The target is a RelE/StbE-family mRNA interferase toxin from a type II toxin-antitoxin system in Chloroflexota. Its binding site combines an N-terminal strand with neighbouring helices and loops, offering exposed backbone, hydrophobic side chains and charges of both signs.

Target sequence: MPHRIEISPSAGKDLKRLPLQVCERLEADILALADDPYPKGVHKIQGTQRAYRIRIGSYRIVYEVYKEQQVVVILRVARRSKSTYKGI

Starting design, a 66-residue minibinder: SERKKEINQMKFQLESPSARFFMLRLLERREGKDSEIVKAYKEIVEKLEKGEISLEEAKKEVEKLL

Predicted starting complex, target first:
């Protein structure tokens, strides 16, 4: 049963700032989290109940998985070097 | 409600080309490209991109999809 993808306010802001070409390159992998929220290479973010991150090229996608509700909430879509100091 | 949350996201994501591209792909994957909501959203996005309606008019049209 696929998960529903939801976009958090912070991820929505991140998406608005992306060049369209970058967004076109990322979208399929982000949306595939609906079918498999734990793809190869996923990392669980320590100190959280349900937060994970994946890398897609030079970008890092941070999200939460709500297994009982079958929801994935995208929290951040950011270049990897910029997100280091925000803890996610 | 889940529908209202979806409509609010659809409105917010109209604000940039990247965000509305992503939202349309999300809806197509979830609802099917021939669904009524996808066809309606796509028409609103196309009018917005052609300059036929303003961003605020597009958001009002999205609210009608509730």
């Amino acid at each position: 049963m696929p998960h529903r993808i939801e976009i958090s306010p912070s991820a929505g802001k991140d998406l608005k700032r992306l060049p369209l070409q970058v967004c076109e390159r990322l979208e399929a992998d982000i949306l595939a989290l609906a079918d498999d929220p734990y793809p190869k290479g996923v990392h669980k973010i320590q100190g959280t109940q349900r937060a994970y991150r994946i890398r897609i090229g030079s970008y890092r996608i941070v999200y939460e998985v709500y297994k009982e509700q079958q929801v994935v909430v995208i929290l951040r879509v950011a270049r990897r070097s910029k997100s280091t100091y925000k803890g996610i | 409600s889940e529908r209202k949350k979806e409509i609010n996201q659809m409105k917010f994501q109209l604000e940039s080309p990247s965000a509305r591209f992503f939202m349309l792909r999300l809806l197509e994957r979830r609802e099917g490209k021939d669904s009524e909501i996808v066809k309606a959203y796509k028409e609103i996005v196309e009018k917005l991109e052609k300059g036929e309606i303003s961003l605020e008019e597009a958001k009002k049209e999205v609210e009608k999809l509730l």

All structures and binding effects here are computed, not measured. Each trial makes substitutions in the incumbent, the best binder so far, and is compared with it.

I'd call E6->R + R25->P a heavy loser for predicted binding. Binder E6 forms a salt bridge with target R4, and binder R25 lies against target E27. The variant has no reliable pose. Arginine could repel target R4 and proline could disrupt the binder's second helix, but the two effects can't be separated.

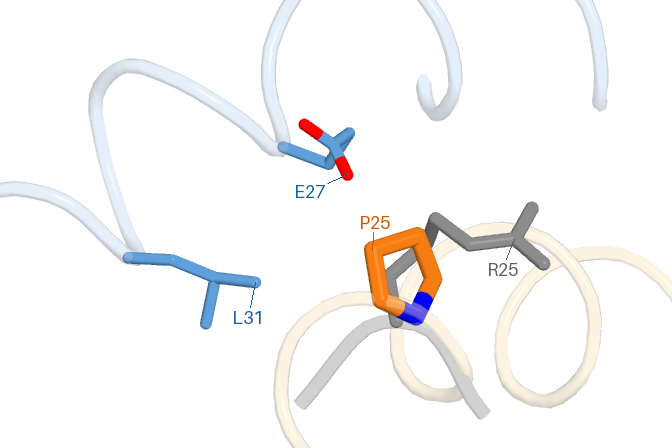
R25->P near target E27 and L31, with the variant laid onto the earlier pose (old side chain gray, new one orange, target residues blue). Dashes in these pictures mark polar contacts in a single prediction; some don't hold up in repeat predictions, and the text doesn't count them.

Predicted binding verdict for Q9->K + Q13->E: much worsened. In the binder's first helix, Q9 touches target I7 and hydrogen-bonds to its backbone, while Q13 only grazes target I7, G12 and L15. The variant finds no convincing placement, and this pair alone can't tell us which substitution is responsible.

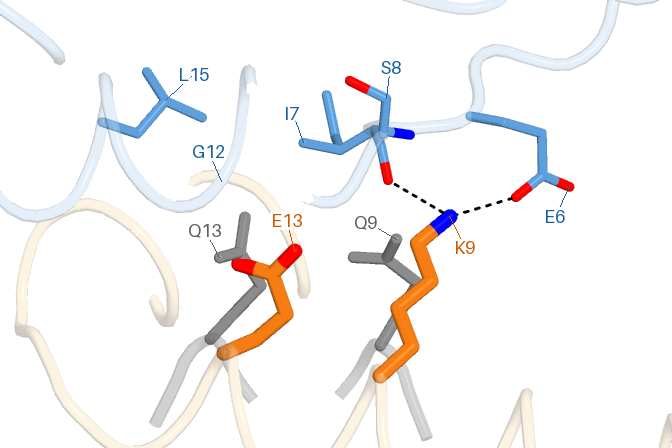
Q9->K + Q13->E beside target I7, G12 and L15.

With S18->Q + F21->L, the binder is expected to bind far more weakly than the incumbent. Binder S18 hydrogen-bonds to the backbone of target L18 and L20, and binder F21 covers target L20, C23, E24 and E27. No dependable pose emerges. Glutamine may be too long for the serine's niche, and leucine offers less surface than the ring.

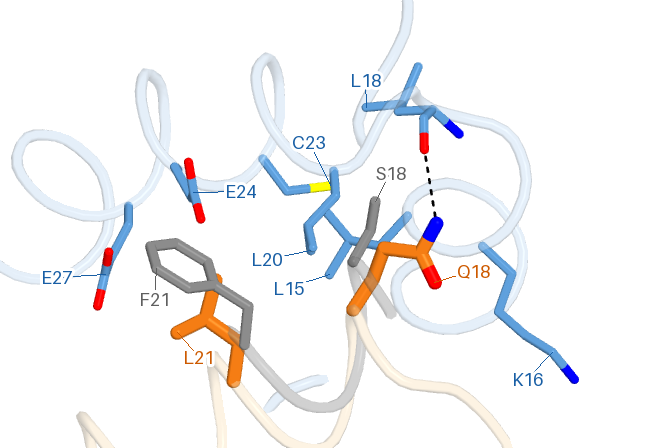
S18->Q + F21->L among target L18, L20, C23, E24 and E27.

With A19->D + R25->N + L26->Y, the modelled hold on the target loosens sharply. Binder A19 rests on target K16, binder R25 on target E27, and binder L26 on target I5 and L31. The new binding mode is uncertain. Burying a charge at 19 or crowding the hydrophobic patch at 26 are both plausible costs.

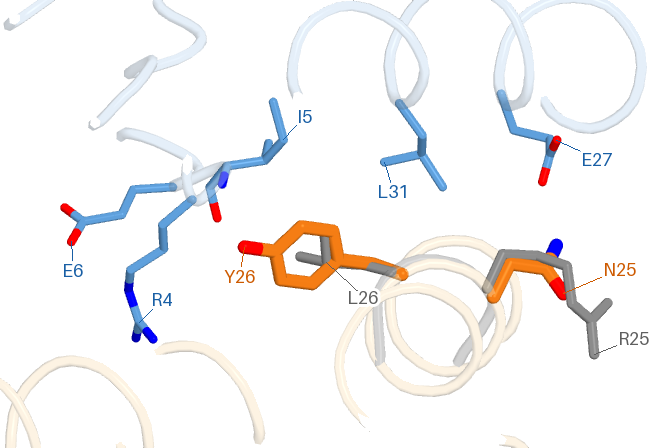
L26->Y and R25->N near target I5, E27 and L31, with the variant laid onto the earlier pose.

Q9->E + F21->L lands far below the incumbent in predicted binding, without a trustworthy pose. Glutamate lacks the amide that can donate a hydrogen bond to the backbone of target I7, and leucine again replaces the ring over target L20 and C23. Either could matter.

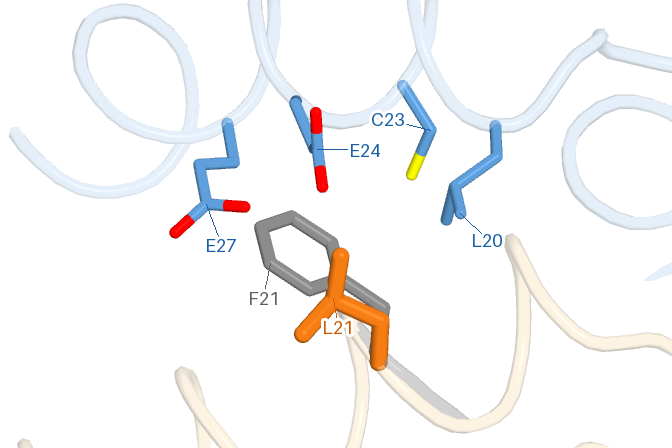
F21->L beside target L20, C23, E24 and E27.

The short version for Q13->E: much worse predicted binding. This substitution alone is enough to leave the pose unresolved, so it could also account for the earlier result with Q9->K. Binder Q13 makes little contact, but I infer that a negative charge sits badly beside nonpolar target I7 and L15.

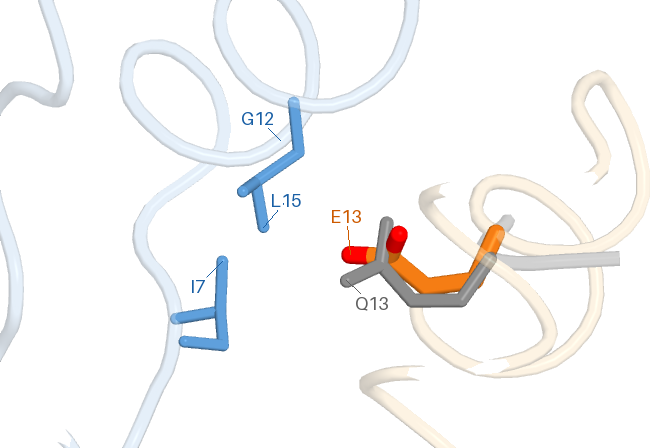
Q13->E facing target I7, G12 and L15.

I'd call Q13->A + R25->F + L66->Q a loser for predicted binding. It shortens the binder side chain near target L15, swaps the positive charge beside target E27 for a ring, and alters a terminal residue with no lasting target contact. With no reliable pose, I can't assign the loss.

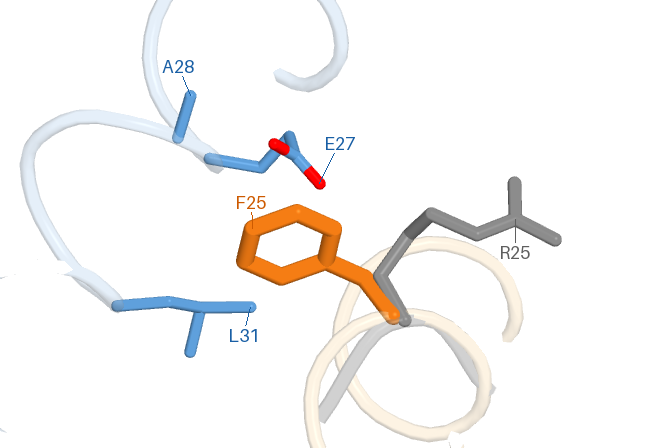
R25->F near target E27, A28 and L31, with the variant laid onto the earlier pose.

Computed binding verdict for F12->Q + R30->Q: greatly improved, making this the new incumbent. Binder R30 sat against target R4, positive beside positive. Glutamine keeps that contact without the charge and adds a hydrogen bond to the backbone of target I5. Binder L26 also gains contact with target I7, and binder Q9 with target E6. Meanwhile, binder Q12 gives up the phenylalanine's packing against target G12 and K16. Relief of repulsion is my preferred explanation, though neither substitution is tested alone.

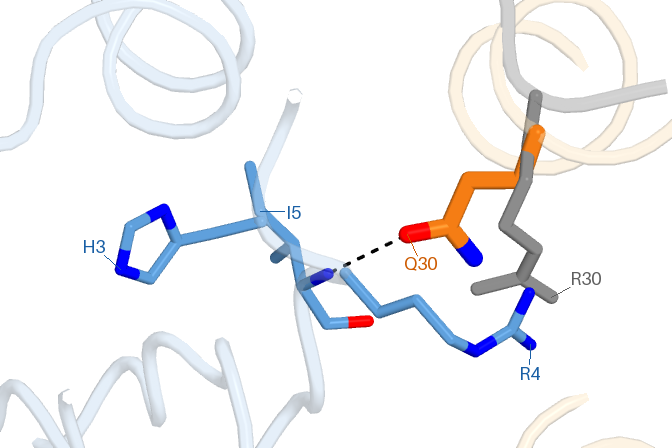
R30->Q beside target H3, R4 and I5.

With F21->R, the binder is expected to bind about as strongly as the incumbent. Arginine still lies against target L20 and E24, loses target C23, and forms salt bridges with target E24 and E27. Elsewhere, binder E2 loses its bridge to target R4. Charge pairing seems to compensate for the ring at this partly acidic spot, but the incumbent keeps F21.

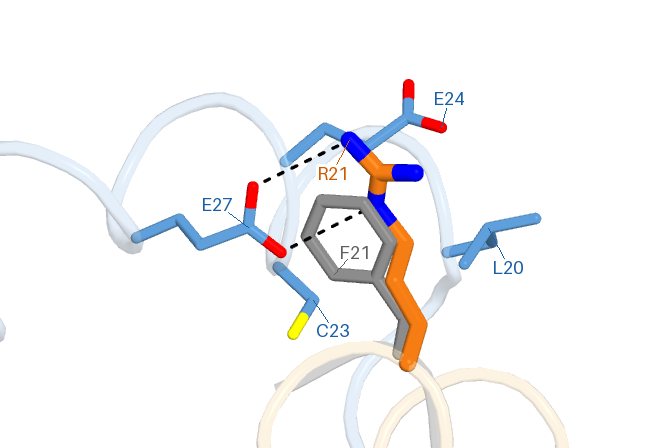
F21->R beside target L20, C23, E24 and E27.

With Q9->H + F21->E + Q30->R, the predicted hold loosens greatly. The binder adopts a different pose, in which its H9 leaves the target strand for target P2, L31 and D35. Binder E21 makes no lasting contact, and binder R30 only brushes target L31. In the previous pose, they would put like charges beside target E24/E27 and R4 respectively, which may explain the move.

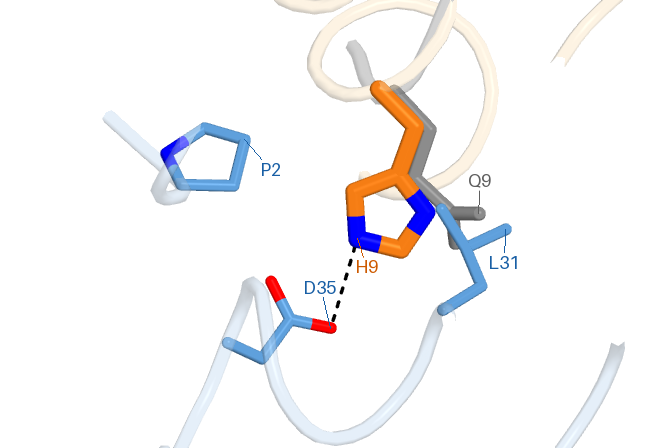
Q9->H near target P2, L31 and D35, with the old binder laid onto the new pose.

S18->T + F22->M + R29->E falls far below the incumbent in modelled binding and has no settled pose. Threonine adds a branch in the serine's niche. Methionine replaces the ring that spans target I7, L15, C23, E27, I30 and L31. Glutamate turns a salt bridge with target D35 into a possible repulsion. Any of the three could contribute.

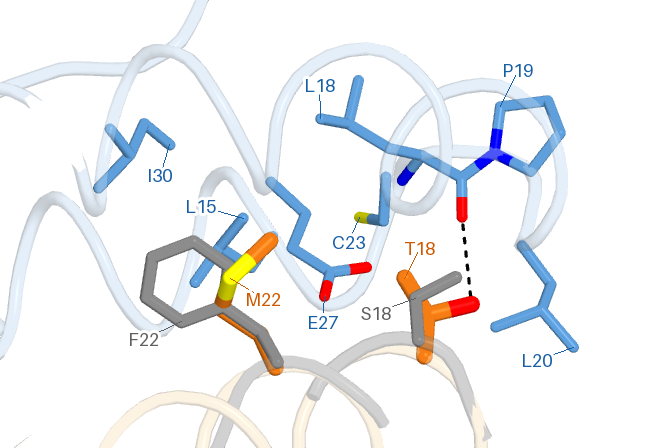
F22->M and S18->T among target L15, L18, L20, C23, E27 and I30.

The short version for Q9->I: better predicted binding, and a new incumbent. Isoleucine trades the backbone hydrogen bond to target I7 and the contact with target E6 for nonpolar packing against target I7. Binder E2 also loses its salt bridge with target R4. Evidently neither polar interaction is essential in the model, and hydrophobic contact may be what pays for them.

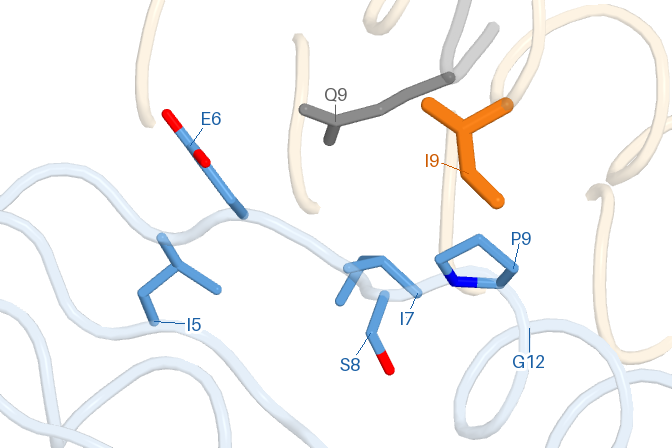
Q9->I beside target E6, I7 and S8.

I'd call R29->Q roughly neutral for predicted binding. Glutamine still lies against target L31 and hydrogen-bonds to its backbone, losing only the salt bridge with target D35. That bridge seems to add little, perhaps because water competes for it. R29 stays in the incumbent.

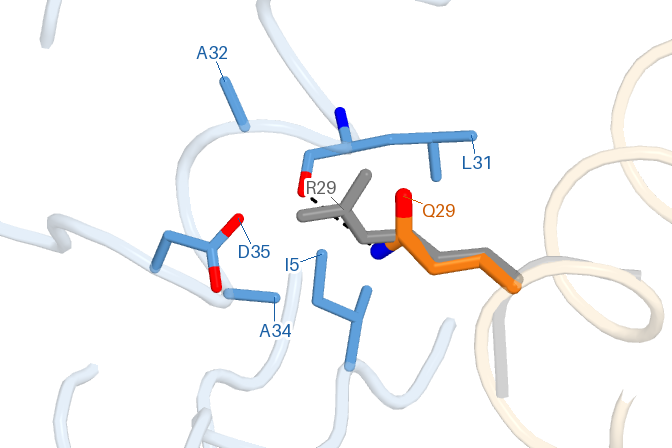
R29->Q beside target L31, A34 and D35.

Predicted binding verdict for S18->F: much worsened. The ring touches target L18 and L20, but the serine's hydrogen bonds to their backbone are gone. Binder F21 also loses its contacts with target L20, C23 and E24. I infer that the bulky side chain props this end of the helix away from the target.

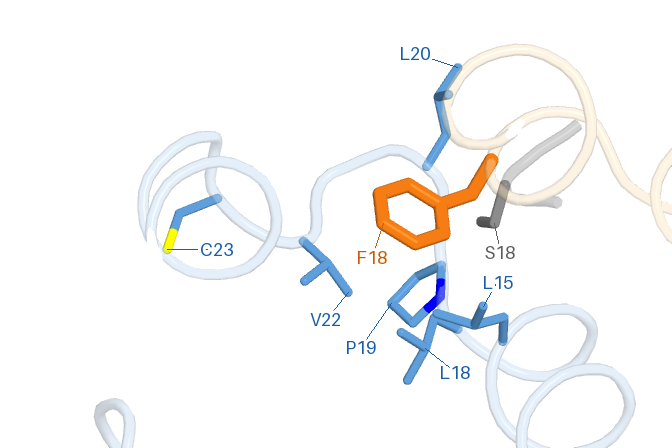
S18->F beside target L18, P19, L20 and C23.

With R25->N, the binder is expected to bind about as well as the incumbent, which keeps R25. Asparagine touches target E27 just as arginine does, so the positive charge looks dispensable. This also points toward A19->D or L26->Y as the trouble in the earlier triple, although the background has changed since then.

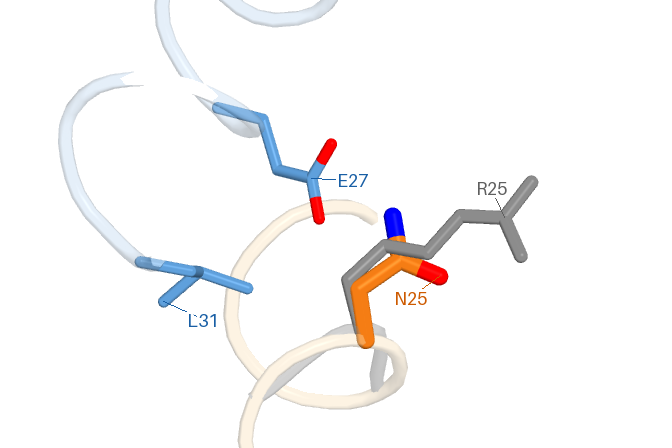
R25->N near target E27 and L31.

With I9->K + Q13->M + S16->T, the modelled hold tightens, and this becomes the incumbent. Binder K9 restores a hydrogen bond to the backbone of target I7. Binder M13 packs against target L15, whereas the glutamine had been hydrogen-bonding to the backbone of target G12. In the loop, binder T16 keeps the serine's packing and backbone hydrogen bond with target K16. Methionine suits the nonpolar spot that seemed to reject glutamate, but the gain belongs to the three together.

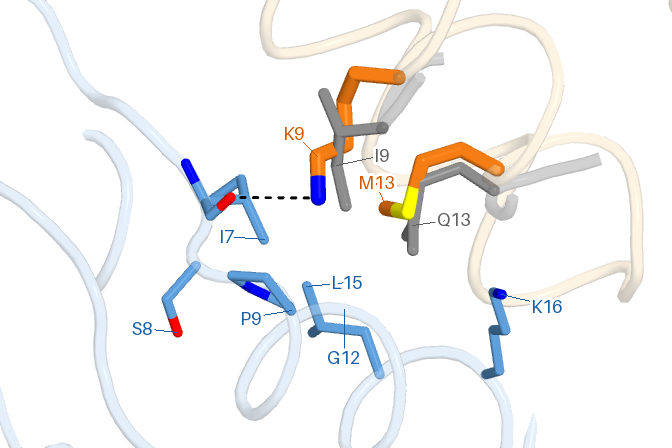
I9->K and Q13->M beside target I7, G12, L15 and K16.

Q12->W + F22->M comes in below the incumbent for predicted binding. Binder Q12 hardly reaches target K16, while tryptophan spreads over target P9, G12, K13 and K16. Methionine keeps target L15, C23 and E27 but loses target I7, I30 and L31. Binder M13, S18 and R29 each lose an interaction too. Extra surface at the edge apparently fails to make up for a less filled centre, though the tryptophan could itself be disruptive.

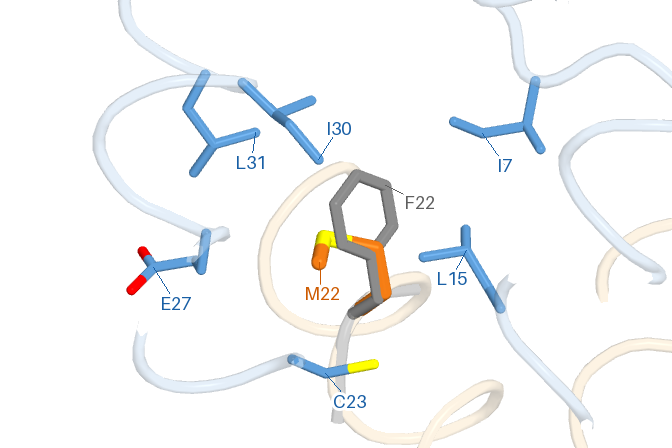
F22->M among target I7, L15, C23, E27, I30 and L31.

The best design overall carries Q9->K + F12->Q + Q13->M + S16->T + R30->Q. It has a confidently modelled interface and is predicted to bind far better than the start.

Final sequence: SERKKEINKMKQMLETPSARFFMLRLLERQEGKDSEIVKAYKEIVEKLEKGEISLEEAKKEVEKLL

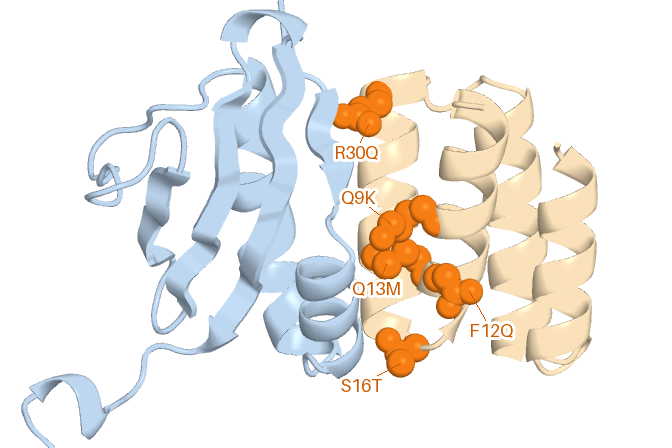
The final complex, with the target pale blue, the binder pale orange and the side chains that differ from the start as orange spheres.

For this target, the predictions favor a hydrophobic centre bordered by hydrogen bonds to the target backbone. Binder F22 and L26 cover the patch around target I5, I7, L15, I30 and L31, and M13 adds contact with target L15. Neither F22 nor L26 is changed alone, but every variant replacing one fares worse. Binder 18 favors a small hydrogen-bonding serine beside target L18 and L20, and binder 30 a neutral glutamine that reaches the backbone of target I5.

The edges allow more choice. Binder 9 can meet target I7 through isoleucine's packing or lysine's hydrogen bond, and binder 21 takes phenylalanine or arginine. Binder 25 tolerates asparagine, 29 tolerates glutamine, and 12 needs no large ring.

The clearest things to avoid are glutamate at binder 13 and a bulky ring at binder 18. On evidence from combined substitutions only, the predictions also disfavor proline in the contact helix, positive charge facing target R4, and negative charge facing target E24, E27 or D35.